User: The target is the bacterial protein ApaG.

Target sequence: MKKTDKIKVKAVTSYIAAQSDPAHHKFVWSYDITITNEGSEIVQLLHRYWRITDMTGKVEEVHGAGVVGLQPLIKPGREFTYTSYCQLTTPQGTMEGHYEIQNLEEEHFSVAIPKFILSAPSSITKTFRSRLH

Starting binder: MSSNYISVVVFLPDEDDDKYSLIAFELRKNGKIKFLKLKLKPYISDEEARERGLKKAQEIAKKHGLELKV

Folding the sequences together gives this model.
């Protein structure tokens, strides 16, 4: 049984119309990440990797220590939840990646962040598409 | 040289453990990394913390010529 099978990652996204400006190709989402430790060992989040793809296929990558410099310890049966934001120049895209974590014996392992979709409301997407030439 | 950006995180701790909202920022400019933190005390709502965190990150981004990223 893989140790990574005991660490669960969930993402929930929300489009933020008030912070977006489609006329200027600014589209903003929040994403809530929950990392749940279903294992028997304390783990520490060391590093994040994100791969973000917009609807034109442009890819951006981010590597960072922990979650914005925070490297929380997550006890067995507990979870760590945070909110962050993603800005694209298109009304649709995807996010995926992984966290690097360690146990108290400093064994390192990677936990996948399953790909999830960023999508603005369909009316905004239709307007964006109609203005592409 | 890495791109110039700011990342922001609103810490949504276990309800049993914390009595404040923590907002953390990571600024990357010209190959240098800077971290900032803001504690919102006394307790406020998660919704207000999210709103204030994003607005503050956008203010910092505009001031320093940074883009908001994950």

Expert: All structures and binding effects here are computed estimates, untested by experiment.

User: The binder's last residue, Val70, packs against target Tyr31, Trp50, Ile52, Val62, Cys86 and Met95. Does V70P cost any binding?

Expert: No, it gains predicted binding and becomes the reference. Pro70 keeps the same neighbors, and its rigid ring may settle the chain end in this hydrophobic pocket.

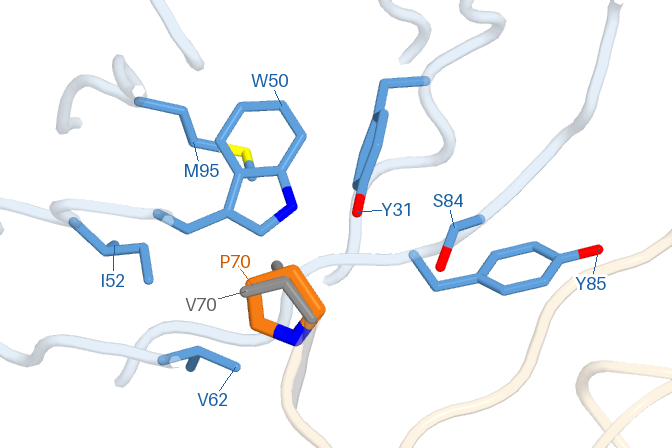
V70P, old side chain gray and new orange, with target residues including Tyr31, Trp50 and Ile52 in blue. Throughout, dashed lines are the polar contacts of just the one model drawn; the description keeps to bonds found in a majority of the models.

User: Binder Phe35 lies on target Val68 and Gly69, Pro70 fills the pocket, and Asn30 and Leu38 have no lasting contacts. After N30D, F35Y, L38I and P70V, does it attach better?

Expert: No, it is predicted to attach less well. The four positions' contacts are unchanged, but undoing the helpful proline is a likely contributor.

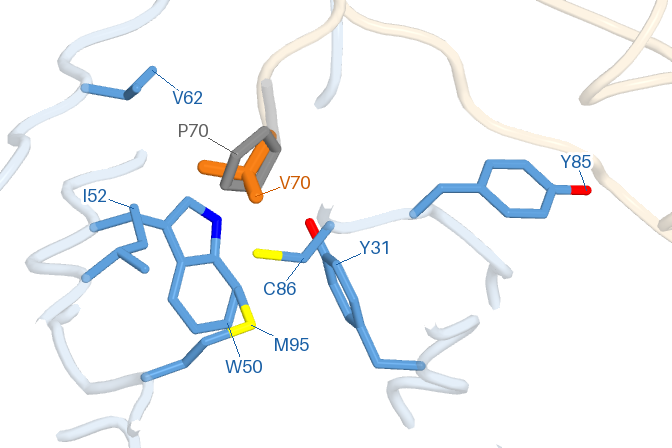
P70V with target Tyr31, Trp50, Ile52 and Met95.

User: Binder Ser7 grazes the target, and Val8 touches target Ser84 and Tyr85. On the helix, Arg50 bonds to target Asp32, Thr83 and Tyr85, while Leu54 meets target Gln19, Val28 and Tyr85. Is my colleague right that S7A, V8Y, R50G and L54F weaken binding?

Expert: Yes, predicted binding is far weaker. Ala7 and Tyr8 keep their contacts, but Gly50 loses the salt bridge and hydrogen bonds, and Phe54 trades target Tyr85 for Lys26. Glycine may also destabilize the helix.

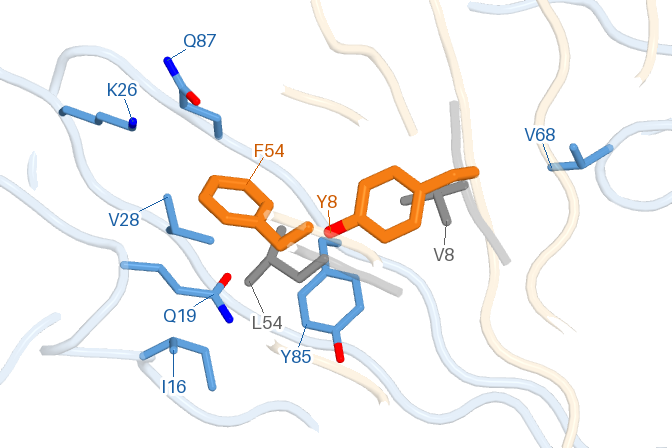
L54F and V8Y with target Gln19, Lys26, Val28 and Tyr85.

User: Binder Ala24 sits on target Val68, and Gln58 only brushes target Gln19, Lys26 and Val28. Do A24L and Q58L cost anything?

Expert: No, modeled binding improves, and both join the reference. Leu24 stays on target Val68, Leu58 rests on target Gln19, and binder Leu54 now reaches target Ile16. More buried nonpolar surface probably helps, though neither mutation is tested alone.

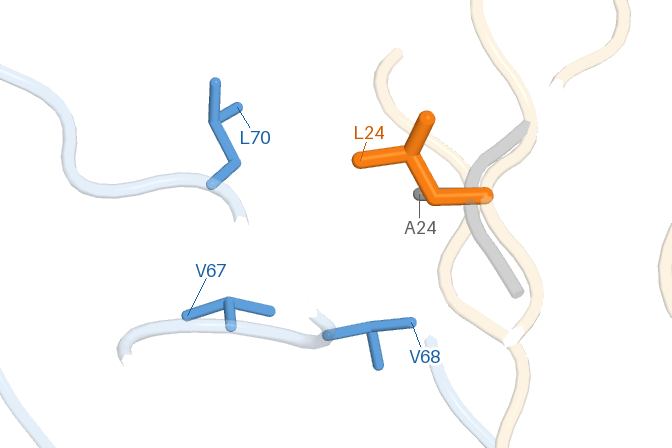
A24L with target Val67, Val68 and Leu70.

User: Binder Leu68, on the fourth strand, has only glancing contact with target Tyr85 and Gln87. Does L68R attach better?

Expert: No, it is predicted to attach far less well, with no reliable pose. Such light contacts don't explain this. Leucine may support the binder's own fold or hold the nearby Pro70 in position.

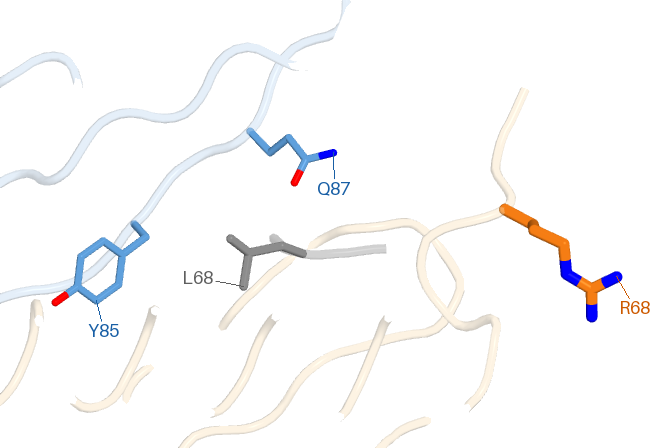
L68R laid onto the reference pose, with target Tyr85 and Gln87.

User: Binder Glu26 forms a salt bridge with target Arg48, Arg28 hydrogen-bonds to the backbone of target His63, and Pro70 occupies the pocket. Is it true that E26D, R28V and P70A bind more poorly?

Expert: Yes, the prediction is worse. Asp26 loses the bridge, Val28 loses the hydrogen bond, and Ala70 keeps only target Tyr31. These shorter side chains probably cannot reach their partners.

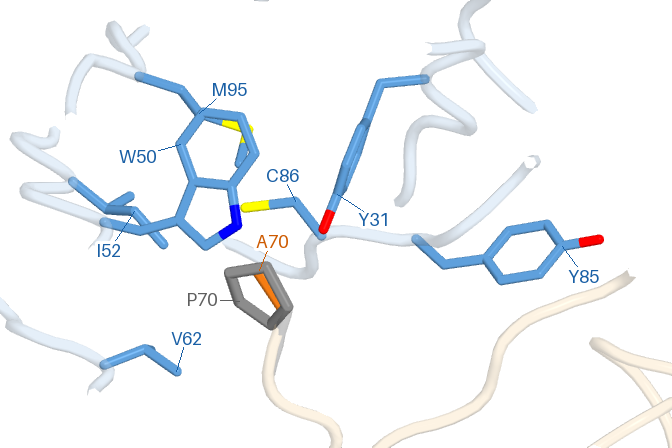
P70A with target Tyr31, Trp50, Ile52 and Val62.

User: Binder Val9 contacts target Val67, Val68 and Tyr82, and Leu36 has no regular partner. Arg50 pairs with target Asp32, and Lys69 with target Glu60. Is there a cost to V9M, L36K, R50K and K69L?

Expert: No cost; predicted binding holds, and the reference stays. Met9 adds target Leu70. Lys50 keeps the bridge to target Asp32 but drops the hydrogen bond to Thr83, while Leu69 replaces its bridge with simple packing. Gains and losses may cancel.

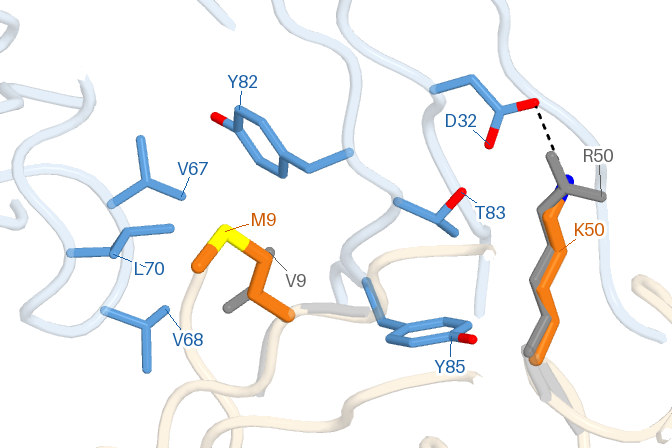
V9M and R50K with target Asp32, Val68, Leu70 and Tyr82.

User: Binder Val8 lies on target Tyr85, Phe11 nestles against target Leu70, Phe80 and Tyr82, and Phe25 skims target Val68. Do V8L, F11D and F25L improve attachment?

Expert: No, computed binding falls sharply. The leucines keep the old contacts, but Asp11 loses both aromatic partners, and binder Leu54 leaves target Ile16 and Val28. A charge on that hydrophobic patch is the likeliest problem.

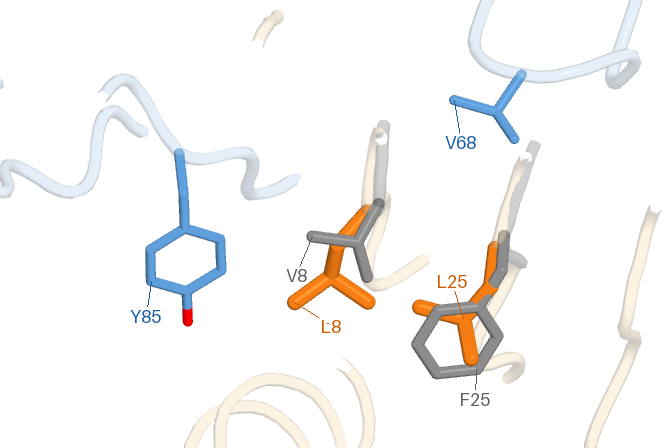
V8L and F25L with target Val68 and Tyr85.

User: Binder Asp16 pairs with target Arg78, Leu24 and Phe35 cover target Val68, and Leu68 lightly meets target Tyr85 and Gln87. My colleague expects D16I, L24H, F35H and L68D to bind more poorly. Do they?

Expert: Yes, far more poorly in the prediction, which finds no dependable pose. Charging position 68 again is suspect, but the variant also removes a salt-bridging residue and puts polar histidines at a nonpolar site.

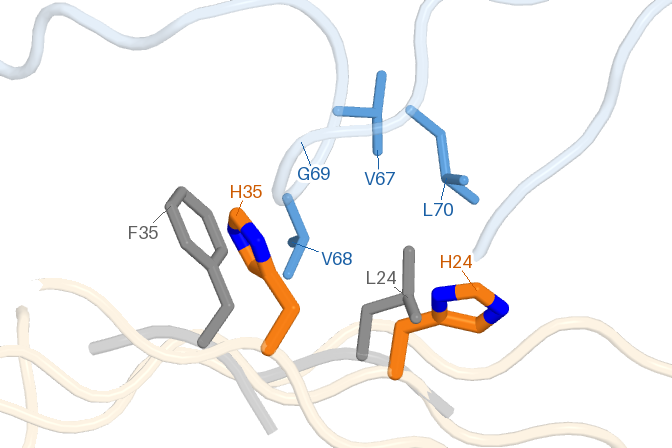
L24H and F35H with target Val67, Val68, Gly69 and Leu70.

User: Binder Val9 touches target Val67, Val68 and Tyr82, and Val10 pairs backbones with target Thr83. Leu54 meets target Ile16, Gln19, Val28 and Tyr85, and Lys55 grazes that Gln19. Do V9T, V10K, L54Y and K55N cost binding?

Expert: Yes, much predicted binding is lost. The backbone pairing survives, but Lys10 leaves target Tyr85, Tyr54 leaves target Ile16, and binder Leu58 comes off target Gln19. Tyrosine may fit poorly, and Thr9 brings a hydroxyl into nonpolar surroundings.

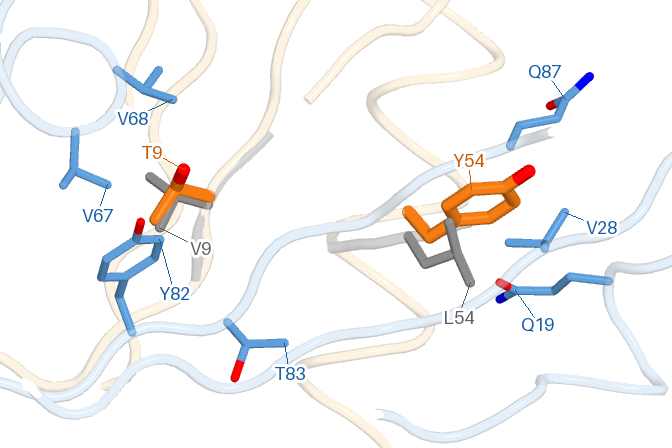
L54Y and V9T with target Gln19, Val28, Val68 and Tyr82.

User: Binder Leu24 and Phe35 rest on target Val68, Arg28 bonds to target His63, and Pro70 sits in the pocket. With L24Q, R28A, F35M and P70A, is attachment better?

Expert: No, it is predicted to be much worse. The pose shifts, all four positions lose steady contact, and binder Glu26 parts from target Arg48. Weakening the pocket anchor and the Val68 patch together probably lets the binder slide.

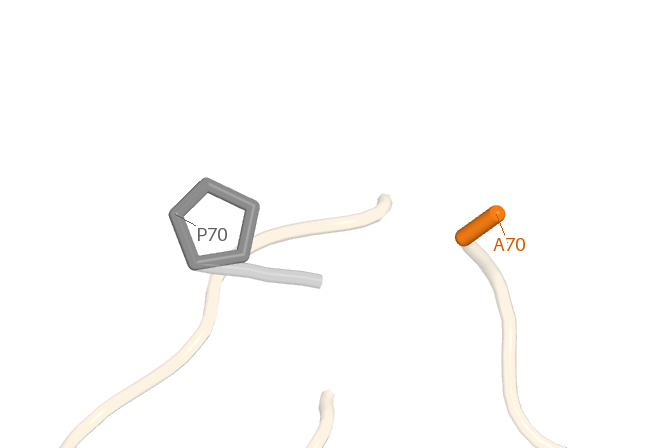
P70A, with the old binder laid onto the new pose and no target residue near enough to draw.

User: Binder Arg28 bonds to target His63, and Leu54 packs among target Ile16, Gln19, Val28 and Tyr85. Is the variant with R28V and L54R a poorer binder?

Expert: Yes, far poorer by prediction, without a trustworthy pose. R28V appeared earlier in a milder loss, so suspicion falls on Arg54, a long, charged side chain in a largely nonpolar site.

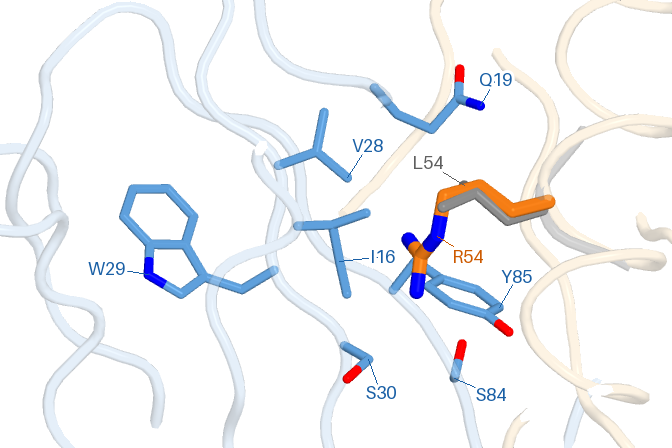
L54R laid onto the reference pose, with target Ile16, Gln19, Val28 and Tyr85.

User: Binder Leu24 touches target Val68, Glu26 and Arg28 hold target Arg48 and His63, and Leu54 has those same partners. Do L24M, E26K, R28K and L54I carry a cost?

Expert: Yes, a large predicted loss, and the pose is uncertain. Lys26 would face target Arg48 with a like charge. Isoleucine also favors helices less than leucine does, so the blame may be shared.

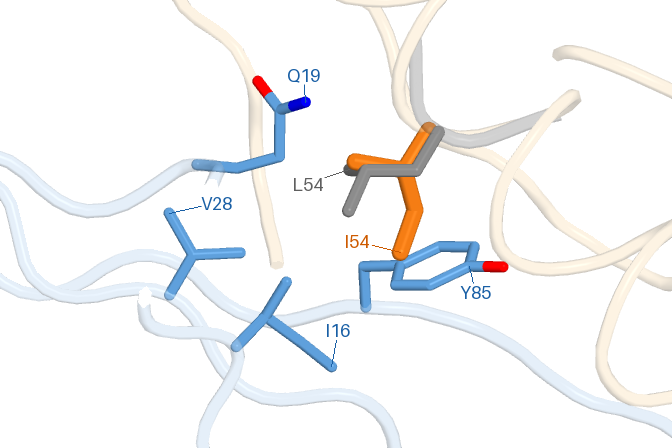
L54I laid onto the reference pose, with target Ile16, Gln19, Val28 and Tyr85.

User: Binder Glu26 and Arg28 engage target Arg48 and His63, while Leu68 brushes target Tyr85 and Gln87. Do E26D, R28Q and L68A attach better?

Expert: No, modeled attachment is far worse, with no credible pose. Asp26 lost the bridge before, yet that variant still docked. Every replacement of Leu68 has coincided with losing the pose, which suggests its hydrophobic bulk matters.

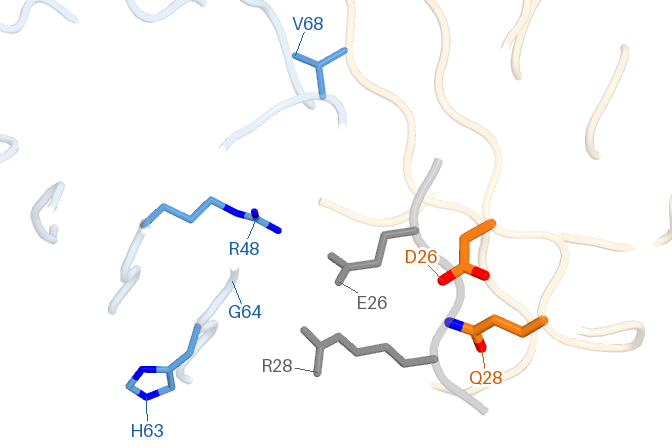
E26D and R28Q with target Arg48, His63, Gly64 and Val68.

User: Binder Val9, Phe11 and Phe35 cover the target patch around Val68, Leu70, Phe80 and Tyr82, and Arg50 pairs with target Asp32. Would my colleague be right that V9M, F11Y, F35Y and R50K weaken binding?

Expert: No, predicted binding is stronger, and this becomes the reference. Met9 adds target Phe80, Tyr11 keeps only that ring, Tyr35 stays on target Val68 and Gly69, and Lys50 retains the salt bridge. Methionine's reach may help, but V9M and R50K also appeared in a neutral variant, so no single mutation earns the credit.

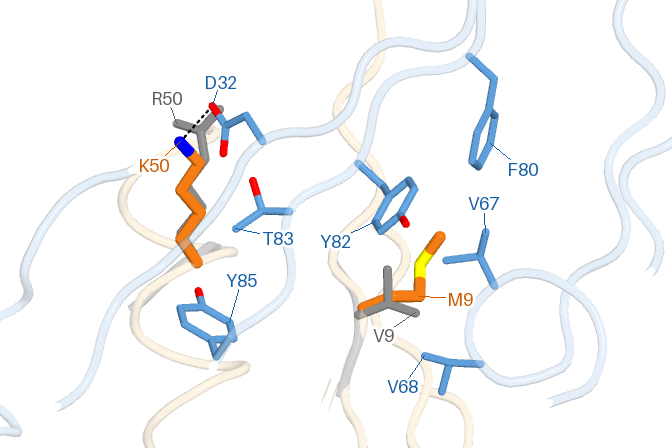
V9M and R50K with target Asp32, Val68, Phe80 and Tyr82.

User: Binder Leu12 pairs backbones with target Thr81 and touches target Tyr82, while Pro13 and Leu27 have no persistent contacts. Do L12Q, P13I and L27I cost binding?

Expert: No, they gain predicted binding and are kept. None of the new residues steadily touches the target, and binder Arg28 loses its bond to target His63. However, binder Tyr11 picks up target Leu70 and Tyr82. The first strand may settle differently, though contacts alone don't explain the gain.

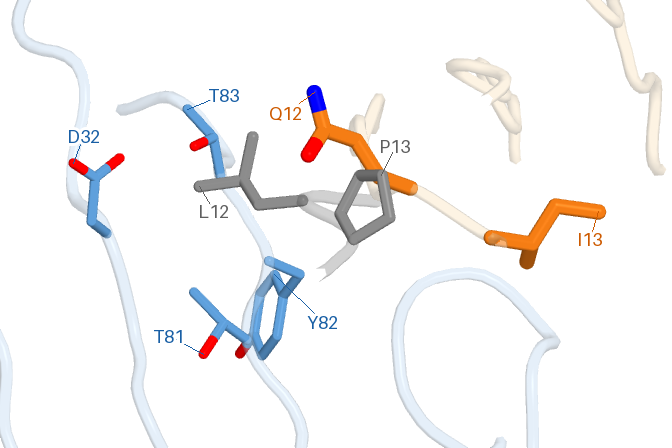
L12Q and P13I with target Asp32, Thr81, Tyr82 and Thr83.

User: Which design is best overall, and what does this target want?

Expert: That last variant, with a confidently modeled interface and far better predicted binding than the start. It carries L12Q, P13I and L27I along with V9M, F11Y, A24L, F35Y, R50K, Q58L and V70P.

Final binder: MSSNYISVMVYQIDEDDDKYSLILFEIRKNGKIKYLKLKLKPYISDEEAKERGLKKALEIAKKHGLELKP

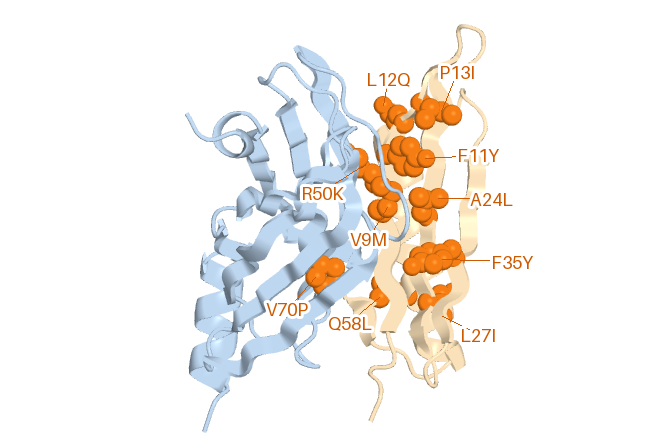
The final complex, target pale blue and binder pale orange, with side chains changed from the start as orange spheres.

The predictions favor a first strand whose Val8 and Val10 hydrogen-bond through their backbones to target Ser84 and Thr83. Beside it, nonpolar or aromatic side chains at binder positions 9, 11, 24 and 35 cover target Val67 through Leu70, Phe80 and Tyr82. Proline at binder position 70 suits the pocket around target Trp50, the single mutation most clearly supported. Leucine is favored at binder positions 54 and 58, near target Gln19, and at 68, despite its modest contact.

Among charges, the predictions favor binder Glu26 opposite target Arg48, and lysine or arginine at binder position 50 opposite target Asp32. Binder Arg28's hydrogen bond seems dispensable, although every variant replacing that residue fares worse. The models argue against charges at binder positions 11, 54 and 68, shortening or reversing the charge of Glu26, and shrinking positions 50 or 70, though most of that evidence comes from combined mutations.